The target is the cyclic-phosphate processing Receiver domain-containing protein from an unclassified Sarcina.

Target sequence (possibly one domain of the protein): MSLYIYIDDTRKPIFTDCIWAKDYEGAITAVENNAKDNHLIIDFDHDLGTEKTGYDLAKWLVANQYTGDFRVHSMYPVGHKNISDLLKQYGWREFY

Starting nanobody, numbered sequentially along the chain: EVQLVESGGGLVQAGGSLRLSCVASGITLENSINAWYRQPPGNERDWVATILLEYTFYADSVKGRFTVSRDNAKNTLYLQMNSLEPEDTATYYCWDNYKDIWGQGTLVTVSS

This is the structural model for those sequences.
């Protein structure tokens, strides 16, 4: 079916029927464990409190040929644009 | 003027059904996250259901009984509530994430 993965190191998801991934490695684990059986819906932040960012995750998703739907809740406009532009180029659908 | 207007609340017997509507004006619901929340008397507002794109998500307490849907042509959000229980008594609110706007609420009272 579909799975909502919310990525943020500190802020809680807007609803509870989702996976909350708090960092880059957690997000990768959530995707790897679930993408075979689920359509991915990913809600990105840019700043994850570590060296790796939401943009690094977007690059990883593209490099590994994942697809899905996404939004970006980051208040950092450059981070938002980088994630959005990359994912749209590789067939992901943005919602808001 | 941007607003959300709920309707369809009322008094219903336990085991019954109601359909709530939320009509949006001044905004378009289609590409936003929309949700239903409810506030039981004397309690905090609780999440009920969310729709985004064609996907739906539900609180555990309502799974299998409630269905959220959206008619993009009518710019309207719906909540179909079946097998209603007295614990479902609350004021139900619709919400739009993009504009962070709430409706006025519609009261649902479920009696035994």
């Amino acid at each position: 079916m579909s799975l909502y993965i919310y990525i943020d190191d500190t802020r809680k998801p807007i609803f509870t029927d989702c996976i909350w991934a708090k960092d880059y490695e957690g997000a990768i684990t959530a995707v790897e464990n679930n993408a075979k059986d689920n359509h991915l819906i990913i809600d990105f932040d840019h700043d994850l409190g570590t060296e790796k960012t939401g943009y690094d995750l977007a690059k990883w998703l593209v490099a590994n040929q994942y697809t899905g739907d996404f939004r970006v809740h980051s208040m950092y406009p450059v981070g938002h644009k980088n994630i959005s532009d990359l994912l749209k180029q590789y067939g992901w659908r943005e919602f808001y | 003027e941007v607003q959300l207007v709920e309707s369809g609340g009322g008094l219903v017997q336990a085991g019954g059904s109601l359909r709530l509507s939320c009509v949006a004006s001044g905004i378009t619901l289609e590409n936003s996250i929309n949700a239903w929340y409810r506030q039981p008397p004397g309690n905090e507002r609780d999440w009920v259901a969310t729709i985004l794109l064609e996907y739906t998500f539900y609180a555990d307490s309502v799974k299998g009984r409630f269905t959220v849907s959206r008619d993009n042509a009518k710019n309207t959000l719906y909540l179909q509530m079946n097998s209603l229980e007295p614990e479902d008594t609350a004021t139900y609110y619709c919400w739009d994430n993009y504009k962070d706007i709430w409706g006025q609420g519609t009261l649902v009272t479920v009696s035994s």

All structures and binding outcomes here are computed predictions, not experimental measurements.

The first mutant, Phe57→Asp in the nanobody's CDR2, is computed to be strongly unfavorable. Phe57 rests against the target's Tyr4, Phe15 and Asp17, whereas the mutant yields no reliable bound structure. Aspartate probably fails on two fronts, removing a broad nonpolar surface and bringing negative charge near the target's Asp17. The starting design remains the incumbent, the best so far and the basis for the next mutant.

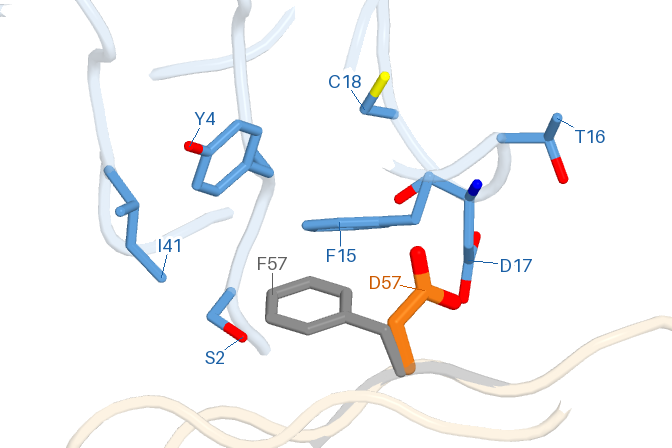
Phe57→Asp is laid onto the earlier design's pose near Tyr4, Phe15 and Asp17, with the old side chain gray, the new one orange and target residues blue. These views use one predicted model apiece and draw its polar contacts as dashes; the description keeps to bonds found in a majority of the models.

Pairing Asn31→Ile in CDR1 with Tyr55→Asn in CDR2 is computed to be unfavorable. Ile31 keeps the backbone hydrogen bond to the target's Tyr96 and adds packing there. Asn55 still touches the target's Ser2 and Ile41 and hydrogen-bonds to Ser2, but loses the tyrosine's bonds to His39 and Asp69. The binder's Leu52 also leaves the target's Phe15. Shorter reach at position 55 is a plausible cause, though the pair does not isolate it.

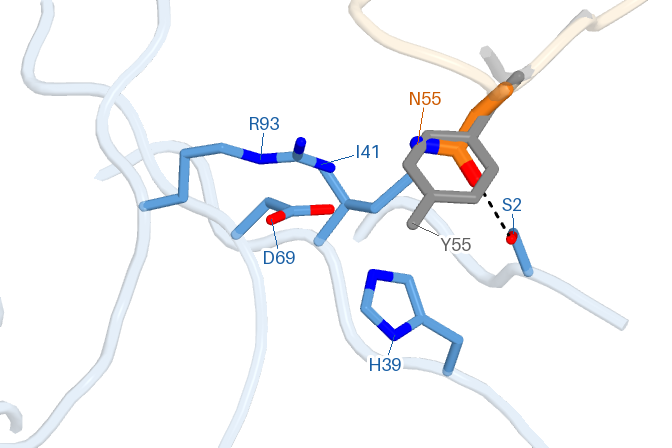
Tyr55→Asn is shown with the target's Ser2, His39, Ile41 and Asp69.

Asn97→Ser, in CDR3, is computed to be favorable. The asparagine only grazes the target's Arg71 and Tyr96, while serine forms a hydrogen bond to the backbone of Tyr96. Its compact hydroxyl group seems better placed to find a partner here than the longer amide. This mutant becomes the incumbent.

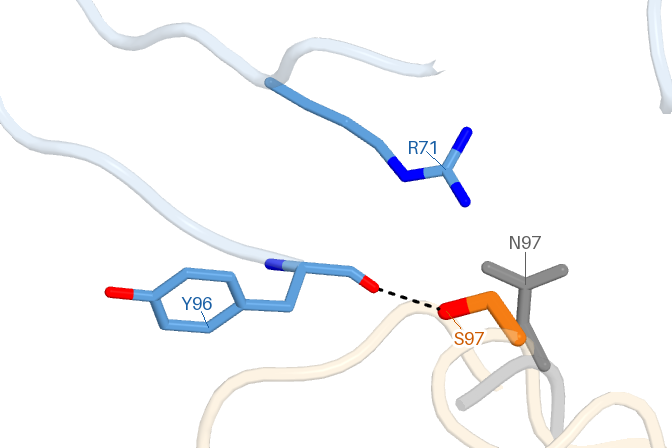
Asn97→Ser is shown with the target's Arg71 and Tyr96.

With Leu53→Tyr in CDR2 and Ser97→Glu, the computed result is unfavorable. Tyr53 retains leucine's contacts with the target's Asp69, Arg93 and Phe95 and adds a hydrogen bond to the Glu94 backbone. Glu97 trades serine's bond for a salt bridge with the target's Arg71 and contact with Ile14. Other contacts shift, with gains at the target's Asp17, but the binder's Leu52 loses Tyr4 and Ile41, and its Ile33 moves from Arg71 to Tyr4. The new polar bonds may not repay the disturbed packing.

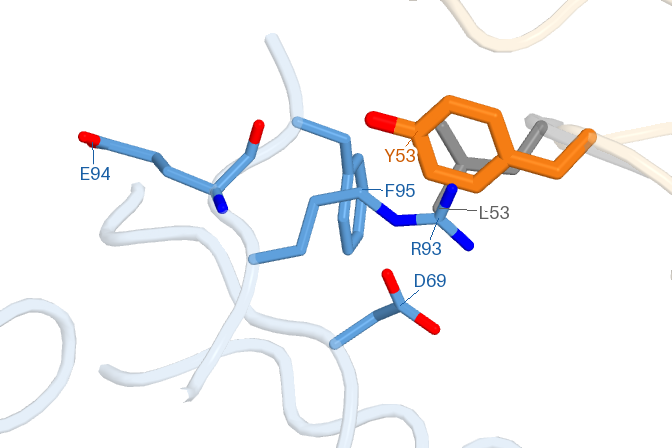
Leu53→Tyr is shown with the target's Asp69, Arg93, Glu94 and Phe95.

The single CDR1 substitution Ser32→Glu is computed to be unfavorable. Serine hardly meets the target's Tyr96, and glutamate lies more fully against it, so the contacts do not explain the loss. One possibility is the cost of drawing a charged group partly out of water without a salt bridge in return.

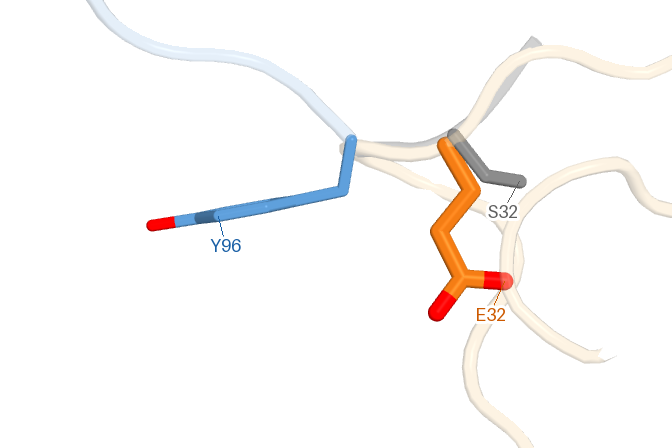
Ser32→Glu is shown with the target's Tyr96.

Tyr55→Leu together with Phe57→Arg gives an unfavorable computed outcome. Leu55 merely brushes the target's Ser2 and Tyr4, giving up the tyrosine's packing and hydrogen bonds. Arg57 stays against the target's Phe15 and gains a salt bridge and a backbone hydrogen bond with Asp17, but loses Tyr4. Several neighboring contacts also shift or vanish. Complementing the target's charge apparently does not make up for removing both aromatic rings.

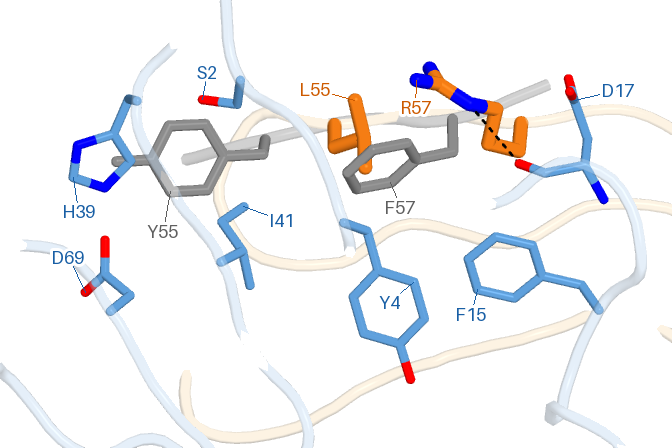
Phe57→Arg and Tyr55→Leu are shown with the target's Tyr4, Phe15, Asp17, His39 and Asp69.

Combining Leu53→Asp and Tyr55→Val is computed to be strongly unfavorable. Asp53 still touches the target's Phe95 and forms a salt bridge with Arg93, but the binder's Glu54 loses its own bridge to that arginine, so one ion pair simply replaces another. Val55 retains only the target's Ser2. The binder's Ile33 also loses Phe95 and its Leu52 loses Tyr4, suggesting that the smaller side chains unsettle the wider nonpolar contact.

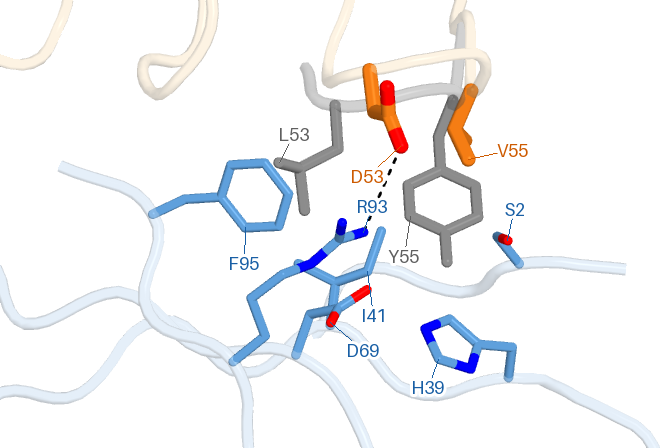
Tyr55→Val and Leu53→Asp are shown with the target's Ser2, His39, Ile41, Arg93 and Phe95.

Asn31→Tyr with Tyr58→Lys in CDR2 is computed to be essentially neutral. Like the incumbent's asparagine, Tyr31 lies against the target's Tyr96 and bonds to it backbone to backbone, an interaction that needs no particular side chain. Either residue at position 58 only skims the target's Asp17, so lysine's charge finds no salt bridge. The incumbent stays.

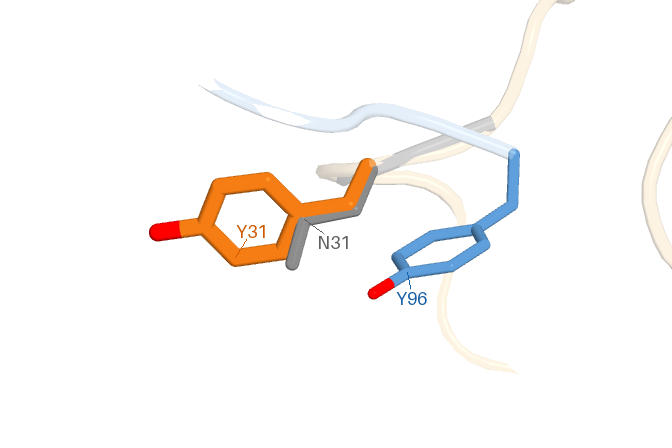
Asn31→Tyr is shown with the target's Tyr96.

For Ser32→Thr plus Glu54→Asp in CDR2, the computed effect is unfavorable. Threonine is as marginal a neighbor of the target's Tyr96 as serine. Asp54 keeps glutamate's charge but loses the salt bridge to the target's Arg93, plausibly because it is one methylene shorter. The binder's Tyr98 also slips off Tyr96. Even conservative substitutions can cost contacts, although neither is tested alone here.

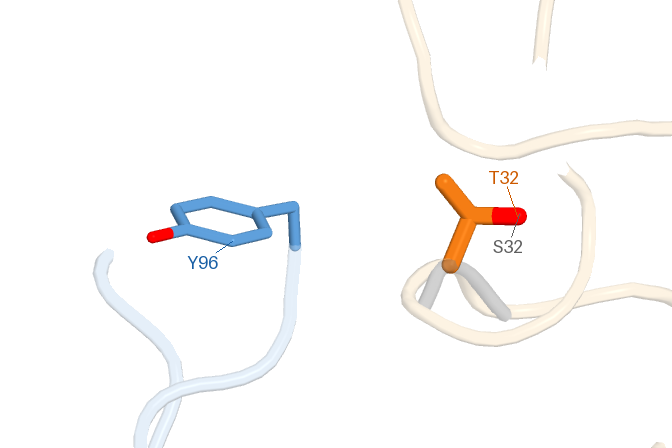
Ser32→Thr is shown with the target's Tyr96.

Ile33→Leu in CDR1 and Tyr98→Pro in CDR3 are together computed to be favorable. Leu33 keeps isoleucine's contacts with the target's Ile14, Arg71 and Phe95, reaches Tyr4, and gains a backbone-to-backbone hydrogen bond with Tyr96. Pro98 sits against Tyr96 as the tyrosine does, and the binder's Ser97 switches its hydrogen bond from that residue to Arg71. Leucine's branching may fit better, and proline may steady the loop, but the credit belongs to the pair. Both join the incumbent.

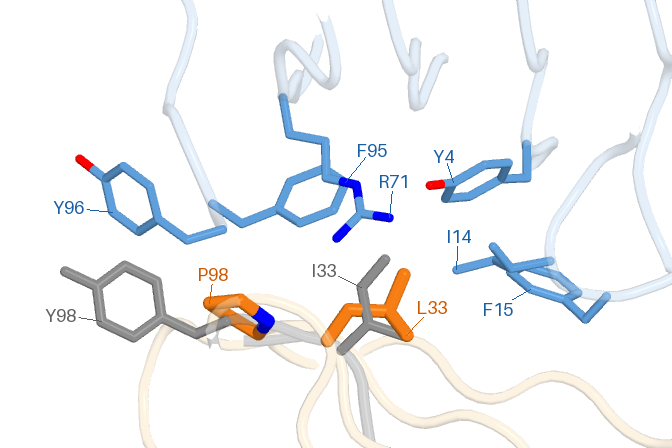
Ile33→Leu and Tyr98→Pro are shown with the target's Tyr4, Ile14, Arg71, Phe95 and Tyr96.

The mutant carrying Leu53→Phe and Ser97→Gly is computed to be strongly unfavorable. Phe53 meets the same target residues as leucine: Asp69, Arg93 and Phe95. Glycine loses serine's hydrogen bond to the target's Arg71 and makes no lasting contact. The binder's Leu52 also loses Tyr4, and its Tyr55 loses the bond to Asp69. The missing hydroxyl and a more flexible CDR3 could both contribute, so this pair says little about phenylalanine itself.

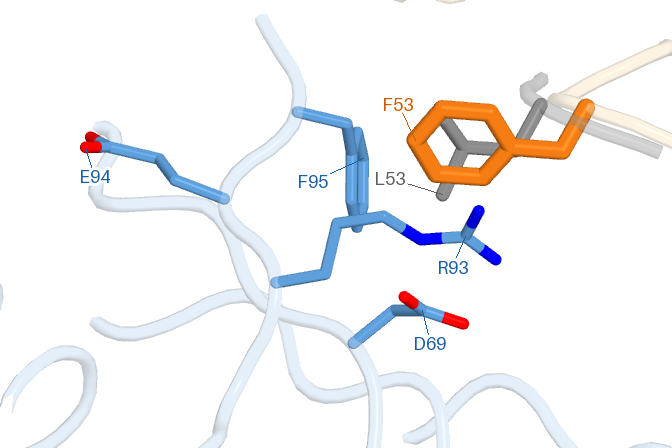
Leu53→Phe is shown with the target's Asp69, Arg93, Glu94 and Phe95.

Phe57→Met with Pro98→Ile produces a strongly unfavorable computed result. In the incumbent, Phe57 spans the target's Tyr4, Phe15, Asp17 and Ile41, and Pro98 touches Tyr96. The mutant cannot be placed on the target with confidence, so its contacts are unknown. Flexible methionine may be a poor substitute for a flat ring, though losing proline could also matter.

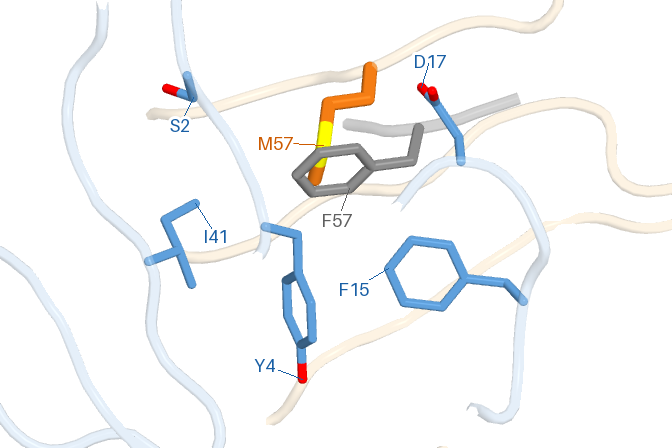
Phe57→Met is shown with the target's Tyr4, Phe15, Asp17 and Ile41.

On its own, Leu33→Phe is computed to be strongly unfavorable. The ring keeps all of leucine's partners and additionally touches the target's Phe15, while the binder's Thr50 loses its contact with that residue. This exchange hardly explains so large a drop. A reasonable inference is that the space suits a branched aliphatic side chain and that a rigid ring crowds it.

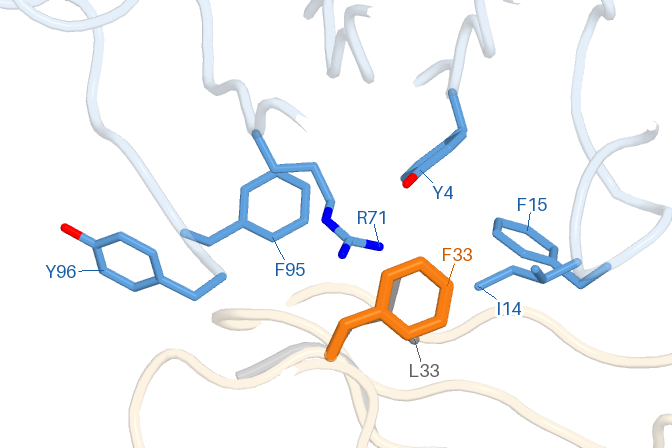
Leu33→Phe is shown with the target's Tyr4, Ile14, Phe15, Arg71 and Phe95.

Making the adjacent CDR2 substitutions Leu52→Val and Leu53→Phe is computed to be favorable. Val52 keeps the target's Ile41 and Phe95 but gives up Tyr4, and Phe53 adds Glu94 to its contacts with Asp69, Arg93 and Phe95. The binder's Tyr58 gains a backbone hydrogen bond to Asp17, while its Tyr55 loses the bond to Asp69. Phe53 fares differently here than alongside Gly97, perhaps because Ser97 is intact or because valine leaves room for the ring. This pair is carried forward as the incumbent.

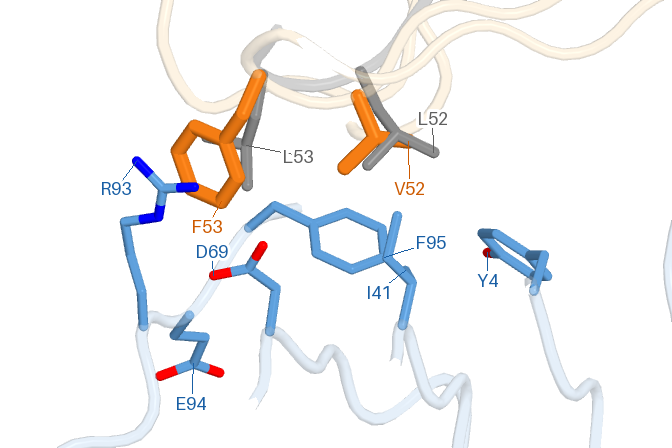
Leu53→Phe and Leu52→Val are shown with the target's Tyr4, Ile41, Arg93, Glu94 and Phe95.

Tyr55→Gln and Ser97→Lys make a mutant that is computed to be strongly unfavorable. Glutamine preserves tyrosine's contacts with the target's Ser2, His39 and Ile41, including the hydrogen bond to His39. Lys97 reaches the target's Ile14, but replaces the bond to Arg71 with a nearby like charge. The binder's Leu33 loses Arg71 and its Trp95 loses Ile14. Repulsion and crowding at position 97 are the likelier explanation, though glutamine may contribute.

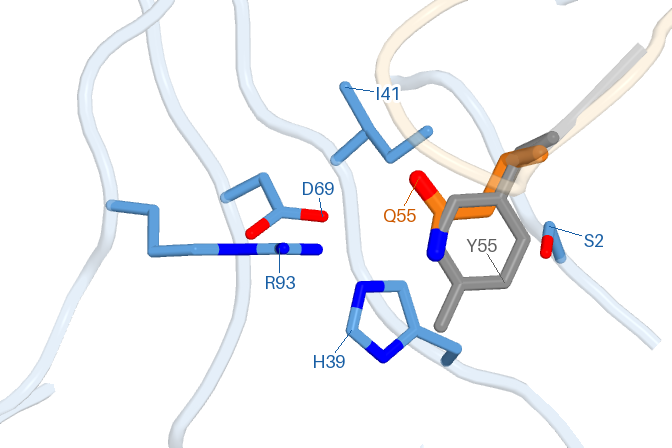
Tyr55→Gln is shown with the target's Ser2, His39 and Ile41.

When Leu33→Phe is paired with Phe57→Thr, the computed outcome is strongly unfavorable. Phe33 again gains the target's Phe15, this time losing Ile14. Thr57 only grazes Ser2 and Asp17, leaving the target's Tyr4, Phe15 and Ile41 without the ring that covered them. The binder's Tyr58 and Lys63 also lose their bonds to Asp17. Since Phe33 is already costly alone, threonine's share is uncertain.

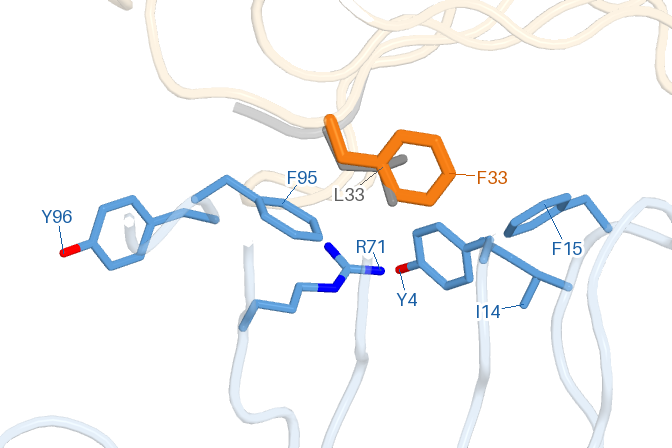
Leu33→Phe is shown with the target's Tyr4, Ile14, Phe15, Arg71 and Phe95.

Phe53→Leu combined with Tyr55→Thr is computed to be unfavorable. Leucine loses the ring's contact with the target's Glu94. Threonine stays near Ser2 and Ile41 but neither touches nor hydrogen-bonds to His39, and the binder's Tyr58 loses its backbone bond to Asp17. Both substitutions shrink side chains, which probably leaves this part of the target less well covered.

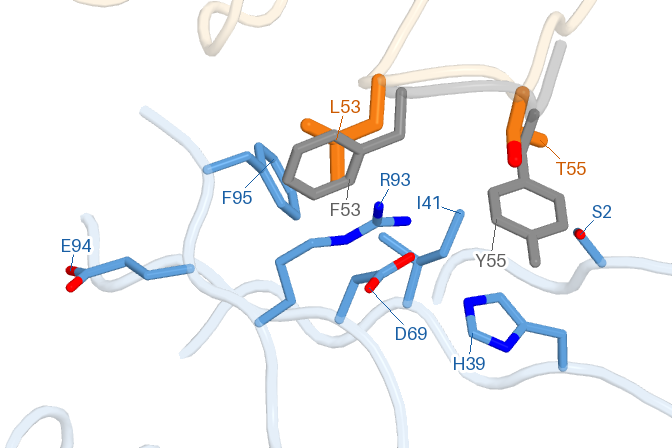
Phe53→Leu and Tyr55→Thr are shown with the target's His39, Ile41, Arg93, Glu94 and Phe95.

The best design overall carries Ile33→Leu, Leu52→Val, Leu53→Phe, Asn97→Ser and Tyr98→Pro. It is computed to be far more favorable than the start, with a confidently predicted interface.

Its sequence is: EVQLVESGGGLVQAGGSLRLSCVASGITLENSLNAWYRQPPGNERDWVATIVFEYTFYADSVKGRFTVSRDNAKNTLYLQMNSLEPEDTATYYCWDSPKDIWGQGTLVTVSS

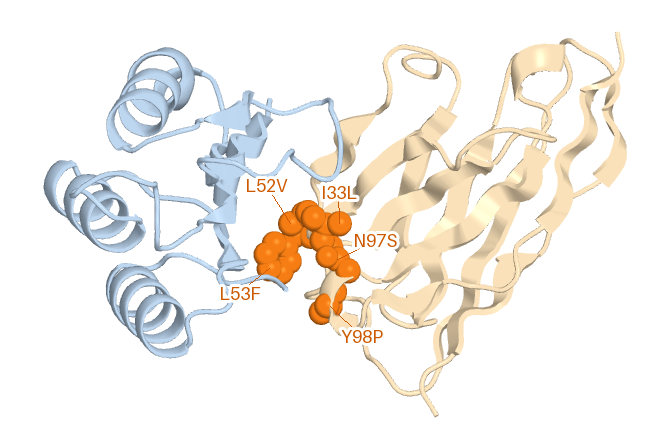
The whole final complex is shown with the target pale blue, the binder pale orange and the side chains that differ from the start as orange spheres.

The predictions favor a binder that covers the target's Tyr4, Ile14, Phe15, Ile41 and Phe95 with well-fitted nonpolar side chains. That means phenylalanine at binder position 57, a branched aliphatic residue such as leucine at 33, and valine at 52 paired with phenylalanine at 53. Tyrosine is preferred at 55, where it reaches the target's His39, although every replacement comes with a second substitution. The framework's Tyr37, Trp47, Thr50 and Lys63, with Thr50 bordering on and here counted within CDR2, hold the target's Ile14 to Asp17 loop and are never varied.

Around this core, the predictions favor polar groups of the right length: glutamate at binder position 54 for the target's Arg93, and serine at 97 for Arg71. The target's terminal Tyr96 takes backbone hydrogen bonds from binder positions 31 and 33 and contact from Pro98, adopted together with Leu33. Positions 31 and 58 appear tolerant of change.

The computed outcomes argue against aspartate at binder position 57, phenylalanine at 33 and glutamate at 32, and less directly against glycine or charged residues at 97 and smaller side chains at 55 and 57. An added salt bridge or extra contact is not enough to improve predicted binding, particularly when the surrounding packing suffers.